Mutating an antibody Fv against ZapA

The starting design is an antibody Fv, a pair of heavy and light variable domains, set against the helices and neighbouring strands of the bacterial cell division protein ZapA. Every structure and binding effect described here is computed, not measured.

Target sequence: MEKKSIKVQIFGNEYSLKSDASEDHVYRVAQYVDDKFRRLSEKTHVNSEIKIAVLAALNIADELFRLKAKYDELKQQIEEESRQLNAKIDALTGQALN

Starting design: VH: QVQLQQSDAELVKPGASVKISCKASGYTFTLYIMHWVKQKPEQGLEWIGYIYPDDGETKYNEKFKGKATLTADKSSSTAYMQLNSLTSEDSAVYFCKMPYLPYWGQGTTLTVSS VL: DIVMTQSQKFMSTSLGNRVSVTCKASQNVKKALAWFQQKPGQSPKTLIYSASSRYSGVPDRFTGSGSGTDFTLTINNVQSEDLAEYFCQQLLGYPFTFGGGTKLEIK

Computed backbone of the complex, before any changes:
């Protein structure tokens, strides 16, 4: 899929993004970022668009790190449950675990 | 398919309260701000405010503070707008909307008996 | 509040013609402007966002232009289904304000 140029608006500024994702996905991401900027602008006394952008990037990065941690925890839980299920199956079929 | 389905038309008496619903489907409800708009035929369109369904944060047009209360239920993907102390000036069609779709909700007509 | 003015409340035209609907902001709104179409008895639909970008599925005969304070929605080759009211909305600052609307009639 070739990358396409998609125009979005974030905090009153237009950006052209090249992406191989669907237009719908690109618009959804842009709206999410715009919402972050506007909420941070409302909560802080910061007048600099650059400082608001840094705060938004930190907020998004924090969300990403937390989601990654939850994903790793879920993956580890699924792996442990799979091992326990395999052990039960082996016991029922007469196979011994080492 | 994204769909915003609003509750049915309301006929109410002055002084009453009403709660209008907007049920979202076809997208992740908690990722986006939900906006509300009032339309009167001769007075046009007015932005009422928004709600962020993820944490319930709201922003209101100053004109509607005290008149409108926005809430959201994440489990049912439904946004709500309560209008209090109704007068004839509140008779209008009310819409929910989401910014990146060509459609708004279908509208909910509120008639406050004169 | 940012005041959005659509100076023409009514416009009449014939099929196939070109019409322009204007919208003026009381202060600079950059490109944070959307155009909506509302047909009689229906909810509004988004035509243009970011002043000039057509939403997916909008016919290319609809063209948005402008930035700052002066914006135009141009309809080329007007069709019978274009009978509607058109309004702009600025999305730069709260409260997000709308223009008063322009009703397009087709003779």
């Amino acid at each position: 899929m070739e990358k396409k140029s998609i125009k979005v608006q974030i905090f009153g500024n237009e950006y052209s993004l090249k992406s191989d994702a669907s237009e719908d996905h690109v618009y959804r991401v842009a709206q999410y970022v715009d919402d972050k900027f506007r909420r941070l602008s409302e909560k802080t006394h910061v007048n600099s668009e650059i400082k608001i952008a840094v705060l938004a990037a930190l907020n998004i990065a924090d969300e990403l790190f937390r989601l990654k941690a939850k994903y790793d925890e879920l993956k580890q839980q699924i792996e442990e449950e799979s091992r326990q299920l395999n052990a039960k199956i082996d016991a029922l079929t007469g196979q011994a675990l080492n | 398919q994204v769909q915003l389905q609003q509750s049915d038309a309301e006929l109410v008496k002055p002084g009453a309260s009403v709660k209008i619903s907007c049920k979202a489907s076809g997208y992740t409800f908690t990722l986006y701000i939900m906006h509300w708009v009032k339309q009167k035929p001769e007075q046009g369109l007015e932005w009422i405010g928004y709600i962020y369904p993820d944490d319930g944060e709201t922003k209101y047009n100053e004109k509607f503070k005290g008149k409108a209360t926005l809430t959201a239920d994440k489990s049912s993907s439904t946004a709500y707008m309560q209008l209090n102390s109704l007068t004839s000036e509140d008779s209008a069609v009310y819409f929910c909307k989401m910014p990146y779709l060509p459609y708004w909700g279908q509208g909910t007509t509120l008639t406050v008996s004169s | 509040d940012i005041v959005m003015t659509q100076s023409q409340k009514f416009m009449s035209t014939s099929l196939g013609n070109r019409v322009s609907v204007t919208c003026k902001a009381s202060q600079n709104v950059k490109k944070a402007l959307a155009w909506f179409q509302q047909k009689p008895g229906q909810s509004p639909k988004t035509l243009i966002y970011s002043a000039s970008s057509r939403y997916s599925g909008v016919p290319d005969r609809f063209t948005g232009s402008g930035s700052g304070t002066d914006f135009t929605l141009t309809i080329n080759n007007v069709q019978s289904e274009d009978l509607a009211e058109y309004f702009c909305q600025q999305l730069l600052g709260y409260p997000f304000t709308f223009g008063g609307g322009t009703k397009l009639e087709i003779k």

Numbering is sequential along each chain. Antibody residues are marked heavy or light; all others belong to ZapA. The heavy chain lies along a helix, touching Arg28, Gln31, Tyr32 and Asp35 and forming salt bridges with Arg39, Glu42 and Lys43. The light chain meets Tyr27 and Arg38, pairs with Glu49, and reaches the strands and loop from Lys7 to Glu14. Each variant is built on and compared with the reference, the best design so far.

1. Q: Is heavy Tyr52→Trp favourable or unfavourable for binding? A: Highly favourable, by prediction. In CDR-H2, the tyrosine lies against Arg39. With tryptophan the Fv shifts, and the new ring rests on Gln31, Tyr32 and Asp35 and hydrogen-bonds to Asp35, while heavy Leu31 moves to Asp24 and Arg28. The indole probably suits this stretch of helix because it combines a broad face with a hydrogen-bond donor. This variant becomes the reference.

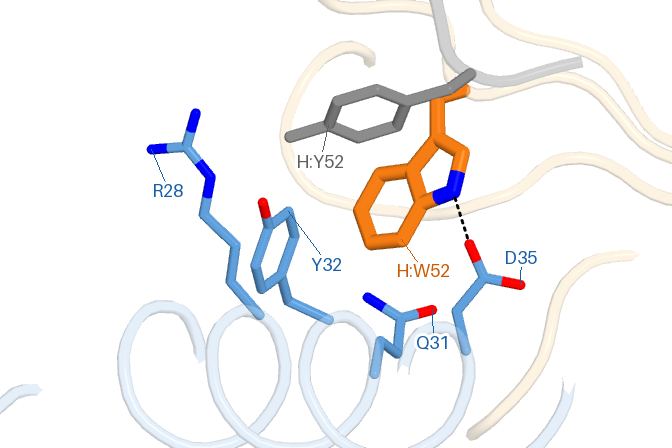
Heavy Tyr52→Trp near Arg28, Gln31, Tyr32 and Asp35, with the old binder laid onto the new pose, the old side chain gray, the new one orange and target residues blue. Here and below, any dashes link polar atoms that lie close in one sampled model; the text goes by what most predictions agree on, which may be fewer bonds.

2. Q: How does heavy Lys59→Trp compare with the reference in affinity? A: Its predicted affinity falls short. This CDR-H2 lysine forms a salt bridge with Glu42, despite sitting near the like charge of Arg39. Tryptophan touches both but cannot pair with the acid, a loss that may outweigh any relief from repulsion. The lysine stays.

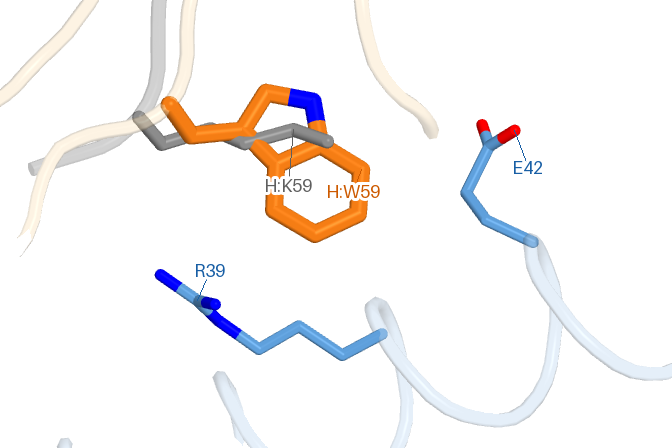
Heavy Lys59→Trp beside Arg39 and Glu42.

3. Q: With light Tyr94→Leu, would the complex be more or less stable? A: Less stable, as modelled. The CDR-L3 tyrosine lies against Arg38 and Glu42 and hydrogen-bonds to Asp35. Leucine keeps the first two contacts and adds a backbone bond to Glu42, but has no hydroxyl for Asp35. Nearby CDR-H2 contacts also lapse, suggesting that the tyrosine helps seat both chains. It is retained.

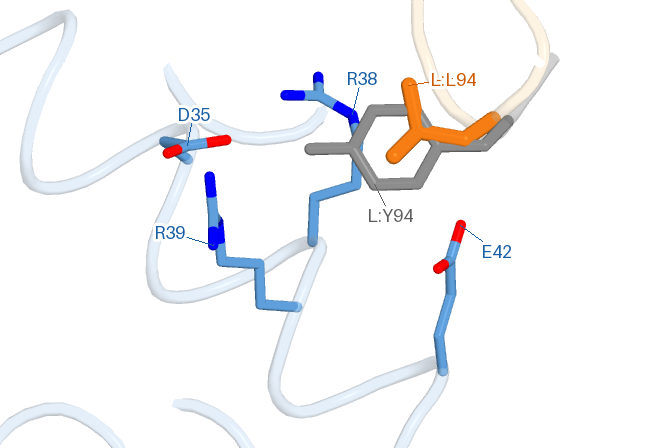
Light Tyr94→Leu among Asp35, Arg38, Arg39 and Glu42.

4. Q: True or false: light Lys30→Tyr/Leu92→Gln/Phe96→Gln would outperform the reference. A: False; it is predicted to bind far worse. In the reference, light Lys30 of CDR-L1 bonds to the Phe11 backbone and pairs with Glu49, while light Leu92 and Phe96 of CDR-L3 rest on Phe11 and Arg38, respectively. The variant has no reliable placement and is dropped. Losing a charge and two hydrophobic side chains could explain this, but no single mutation can be blamed.

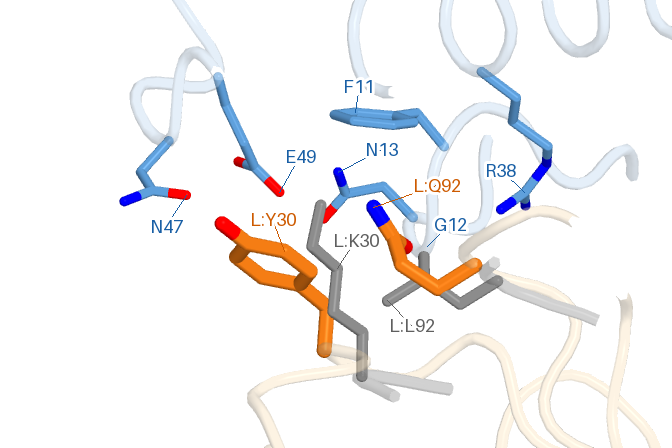
Light Lys30→Tyr/Leu92→Gln with Phe11, Gly12, Asn13, Arg38, Asn47 and Glu49.

5. Q: What would you expect heavy Lys59→Arg to do to binding strength? A: Probably weaken it. Arginine preserves the Glu42 salt bridge and remains near the positive Arg39, but no longer nestles against it as lysine does. Light Lys30 also loses some contact with Glu49. Charge alone seems insufficient here, and the slimmer lysine may simply fit better. The reference stands.

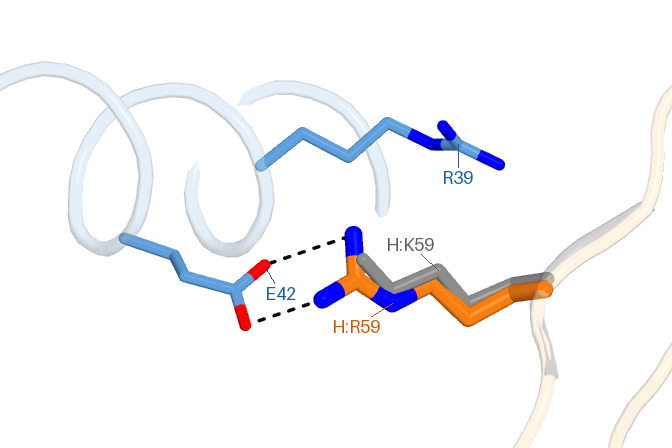
Heavy Lys59→Arg beside Arg39 and Glu42.

6. Q: Is heavy Tyr32→Phe/Ile33→Arg with light Ser53→Thr a help, a hindrance, or neither? A: A major predicted hindrance. In the reference, CDR-H1 bonds to Asp24 through heavy Tyr32 and holds Gln31 through heavy Ile33, while light Ser53 bonds to Glu14. No convincing arrangement emerges for the variant, which is discarded. A long, charged arginine may fit poorly against Gln31, though that mutation is not tested alone.

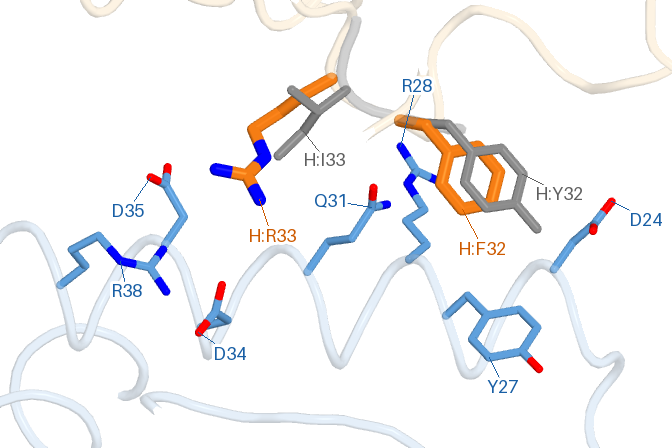
Heavy Tyr32→Phe/Ile33→Arg laid onto the earlier pose, with Asp24, Tyr27, Arg28, Gln31, Asp34, Asp35 and Arg38.

7. Q: Is heavy Tyr32→Ile/Pro99→Met with light Phe96→Thr favourable or unfavourable? A: Strongly unfavourable in the prediction. Heavy Ile32 touches Arg28 instead of Asp24 and Tyr27, and light Thr96 gives up the ring's contact with Arg38. In CDR-H3, heavy Met99 only grazes Gln31, as proline does. The Fv shifts, taking heavy Trp52 to Arg39. The two lost rings may help hold the reference in position. None of these mutations is kept.

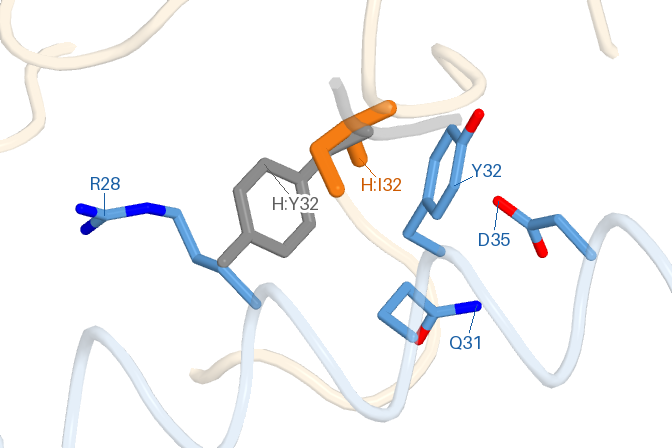
Heavy Tyr32→Ile near Arg28, Gln31, Tyr32 and Asp35, with the old binder laid onto the new pose.

8. Q: How does light Tyr94→Gly compare with the reference in affinity? A: It is computed to fall short. Without a side chain, the position loses its Asp35 bond and scarcely reaches Arg38 or Glu42. Heavy Thr58 and Lys59 lose contacts with Arg39, as they do in the leucine variant. Both results suggest a need for the tyrosine's reach and hydroxyl, and it stays.

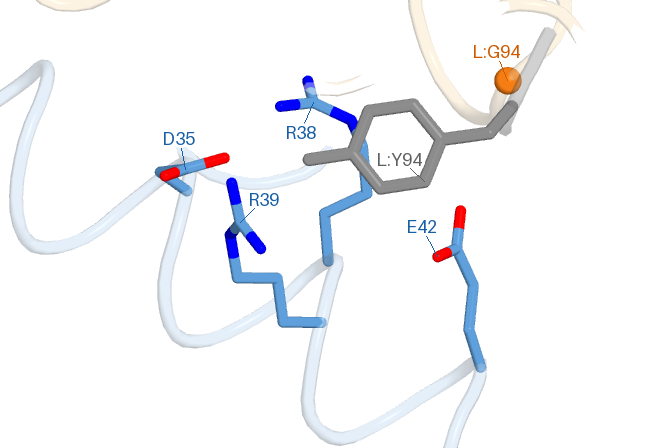
Light Tyr94→Gly among Asp35, Arg38, Arg39 and Glu42.

9. Q: With heavy Tyr32→Asn/Ile33→Leu/Trp52→Tyr, would the complex be more or less stable? A: The expectation is less stable. Heavy Asn32 trades Asp24 and Tyr27 for the Arg28 backbone, heavy Leu33 moves from Gln31 to Asp35, and heavy Tyr52 returns to Arg39. This resembles the starting arrangement, consistent with tryptophan favouring the newer one, although the other mutations may contribute. The reference is unchanged.

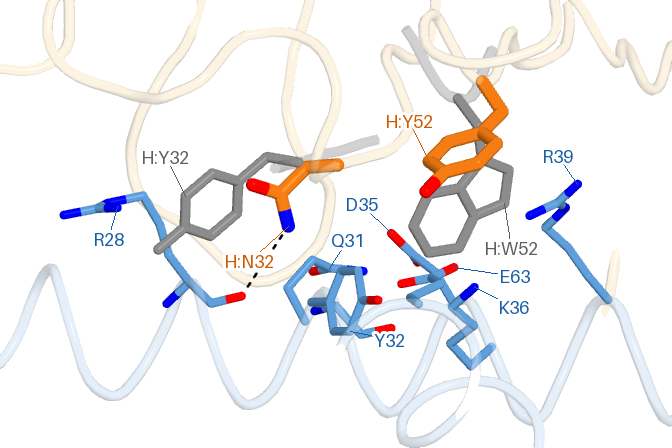
Heavy Trp52→Tyr/Tyr32→Asn near Arg28, Gln31, Tyr32, Asp35, Lys36, Arg39 and Glu63, with the old binder laid onto the new pose.

10. Q: True or false: heavy Trp52→His/Pro99→Tyr with light Ser53→Thr would outperform the reference. A: False; it is predicted to underperform. The smaller heavy His52 makes no lasting contact where tryptophan spans Gln31, Tyr32 and Asp35, and light Thr53 loses the serine's bond to Glu14. Heavy Tyr99 gains a hydrogen bond to Arg38, apparently too little to compensate. The set is not carried forward.

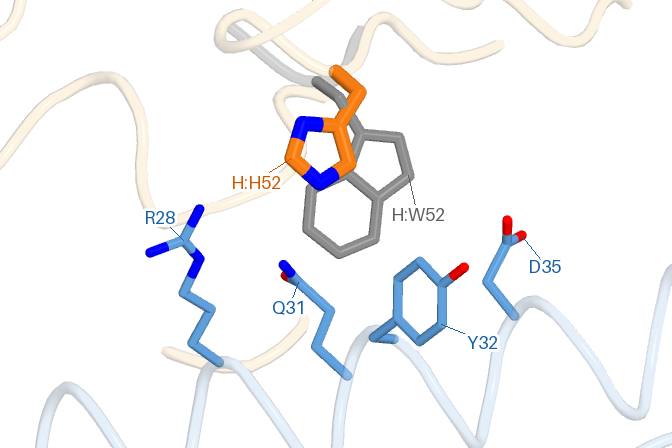
Heavy Trp52→His near Arg28, Gln31, Tyr32 and Asp35.

11. Q: What would you expect heavy Tyr50→Phe to do to binding strength? A: Probably weaken it greatly. This CDR-H2 tyrosine hydrogen-bonds to Asp35, and phenylalanine lacks only its hydroxyl, yet the variant cannot be placed with confidence. The likely lesson is that an acid enclosed by an interface needs polar partners. The tyrosine is kept.

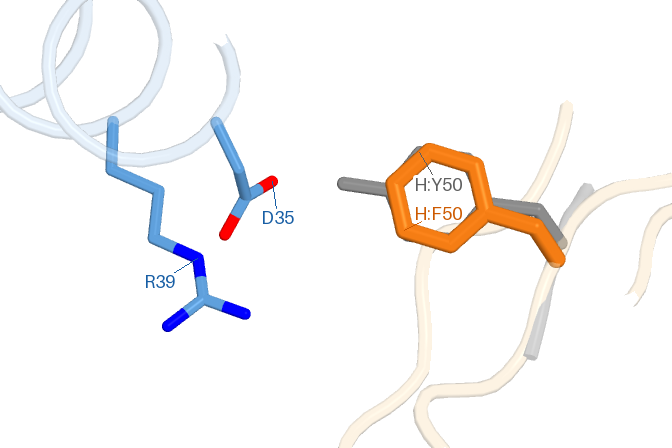
Heavy Tyr50→Phe beside Asp35 and Arg39.

12. Q: Is heavy Tyr32→Phe/Tyr100→Lys with light Ala51→Arg a help, a hindrance, or neither? A: A help, according to the prediction. Heavy Phe32 loses the hydrogen bond to Asp24 but still lies against it and Tyr27. In CDR-H3, heavy Lys100 leaves Gln31, keeps Tyr27 and forms a salt bridge with Asp24, plausibly replacing the lost bond. Light position 51 has no consistent contact before or after, though light Lys31 now pairs with Glu14. Credit cannot be divided, and all three enter the new reference.

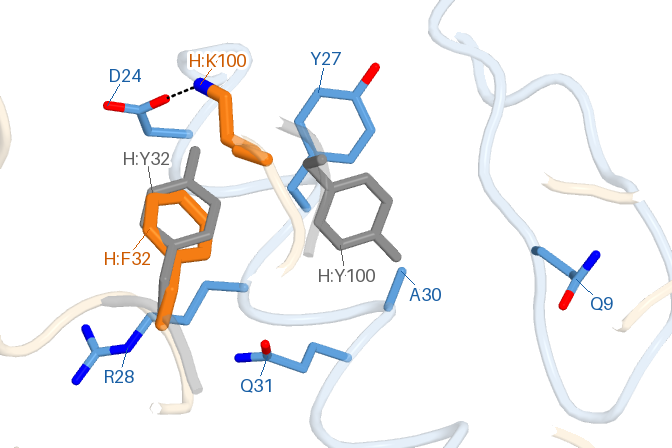
Heavy Tyr32→Phe/Tyr100→Lys with Gln9, Asp24, Tyr27, Arg28, Ala30 and Gln31.

13. Q: Is heavy Glu57→Asp/Lys100→Phe with light Ala32→Leu favourable or unfavourable? A: Very unfavourable, as computed. Phenylalanine cannot make the Asp24 salt bridge of heavy Lys100. In the reference, heavy Glu57 only brushes Arg39, and light Ala32 brushes Gln9 and Gly12, where leucine might be too bulky. With no trustworthy structure for the variant, the cause remains open. The reference stands.

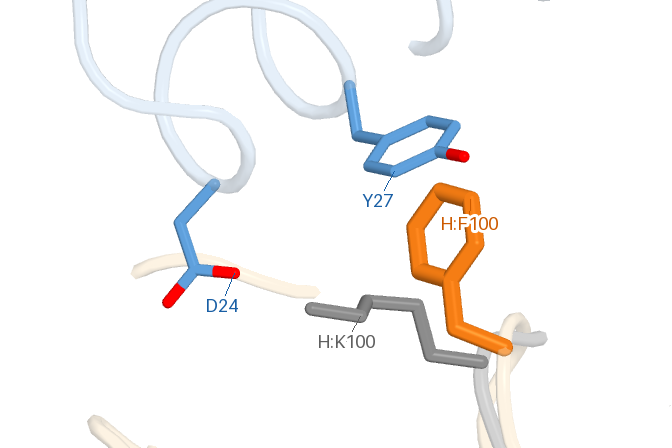
Heavy Lys100→Phe laid onto the earlier pose, beside Asp24 and Tyr27.

14. Q: How does heavy Phe32→Tyr/Ile33→Ser/Trp52→His compare with the reference in affinity? A: Its modelled affinity is far lower. The Fv shifts: heavy Tyr32 leaves Asp24 and Tyr27 for Arg28 and its neighbours, heavy Ser33 bonds to Asp35 instead of Gln31, and heavy His52 moves to Arg39. Heavy Asp55 gains salt bridges, but heavy Tyr50 loses Asp35. Giving up the tryptophan is a plausible contributor, and the set is dropped.

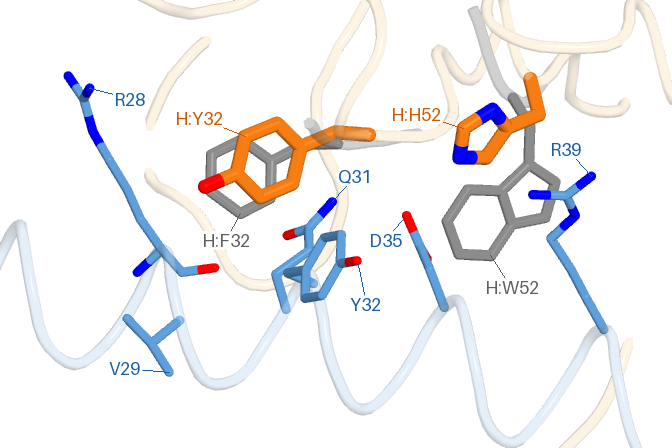
Heavy Phe32→Tyr/Trp52→His near Arg28, Val29, Gln31, Tyr32, Asp35 and Arg39, with the old binder laid onto the new pose.

15. Q: With heavy Pro99→Phe and light Ser52→Val/Ser53→Ile, would the complex be more or less stable? A: More stable, by prediction. The old residues make at most glancing contacts. Now heavy Phe99 and light Ile53 both press on Tyr27, while light Val52 of CDR-L2 lies against Lys7, Val8 and Glu14. Heavy Tyr50 also gains a bond to Arg39. Hydrophobic side chains seem to cover underused surface, though their separate contributions are unknown. All three are carried forward.

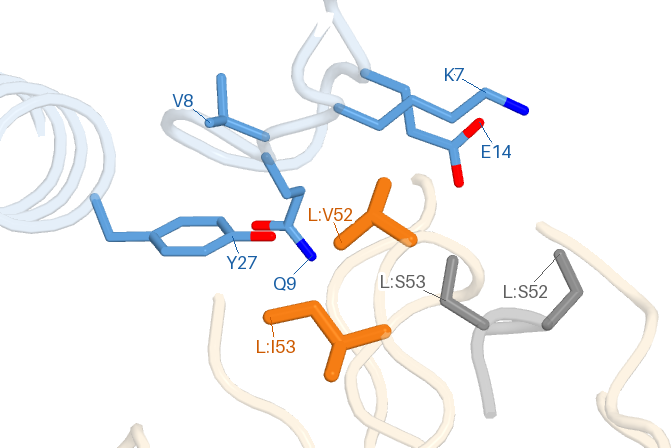
Light Ser52→Val/Ser53→Ile near Lys7, Val8, Gln9, Glu14 and Tyr27, with the old binder laid onto the new pose.

That variant is the best overall, combining heavy Tyr32→Phe/Tyr52→Trp/Pro99→Phe/Tyr100→Lys with light Ala51→Arg/Ser52→Val/Ser53→Ile. It is predicted to bind far better than the start, with moderate confidence in the interface.

Final design: VH: QVQLQQSDAELVKPGASVKISCKASGYTFTLFIMHWVKQKPEQGLEWIGYIWPDDGETKYNEKFKGKATLTADKSSSTAYMQLNSLTSEDSAVYFCKMFKLPYWGQGTTLTVSS VL: DIVMTQSQKFMSTSLGNRVSVTCKASQNVKKALAWFQQKPGQSPKTLIYSRVIRYSGVPDRFTGSGSGTDFTLTINNVQSEDLAEYFCQQLLGYPFTFGGGTKLEIK

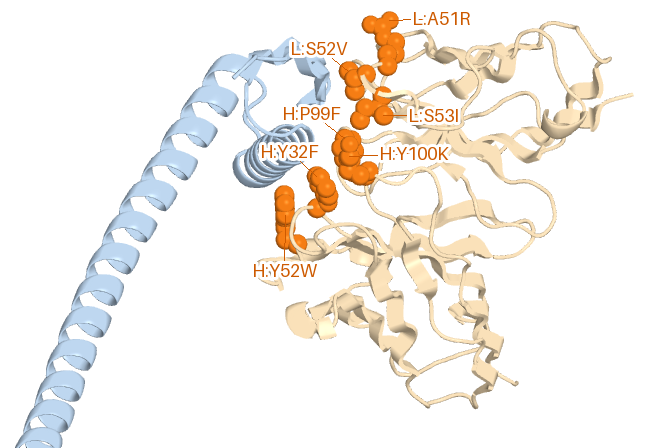
The final complex, with ZapA pale blue, the binder pale orange and side chains that differ from the start as orange spheres.

What does ZapA want from a binder? The predictions favour surrounding Asp35 with aromatic hydrogen-bond donors: heavy Trp52, heavy Tyr50 and light Tyr94. They also favour heavy Lys59 opposite Glu42. Single mutations support each of these choices.

On evidence from combined mutations, they favour hydrophobic cover for Tyr27 from heavy Phe32, heavy Phe99 and light Ile53, with light Val52 on the strands. Positive side chains meet the outlying acids in the final model: heavy Lys100 at Asp24, light Lys31 and Arg51 at Glu14, and light Lys30 at Glu49.

The predictions argue against removing donors from Asp35, shrinking heavy Trp52, or replacing heavy Lys59, even with arginine. More tentatively, they discourage disturbing heavy Ile33 at Gln31 or putting polar residues in place of light Leu92 and Phe96, which cover Phe11 and Arg38.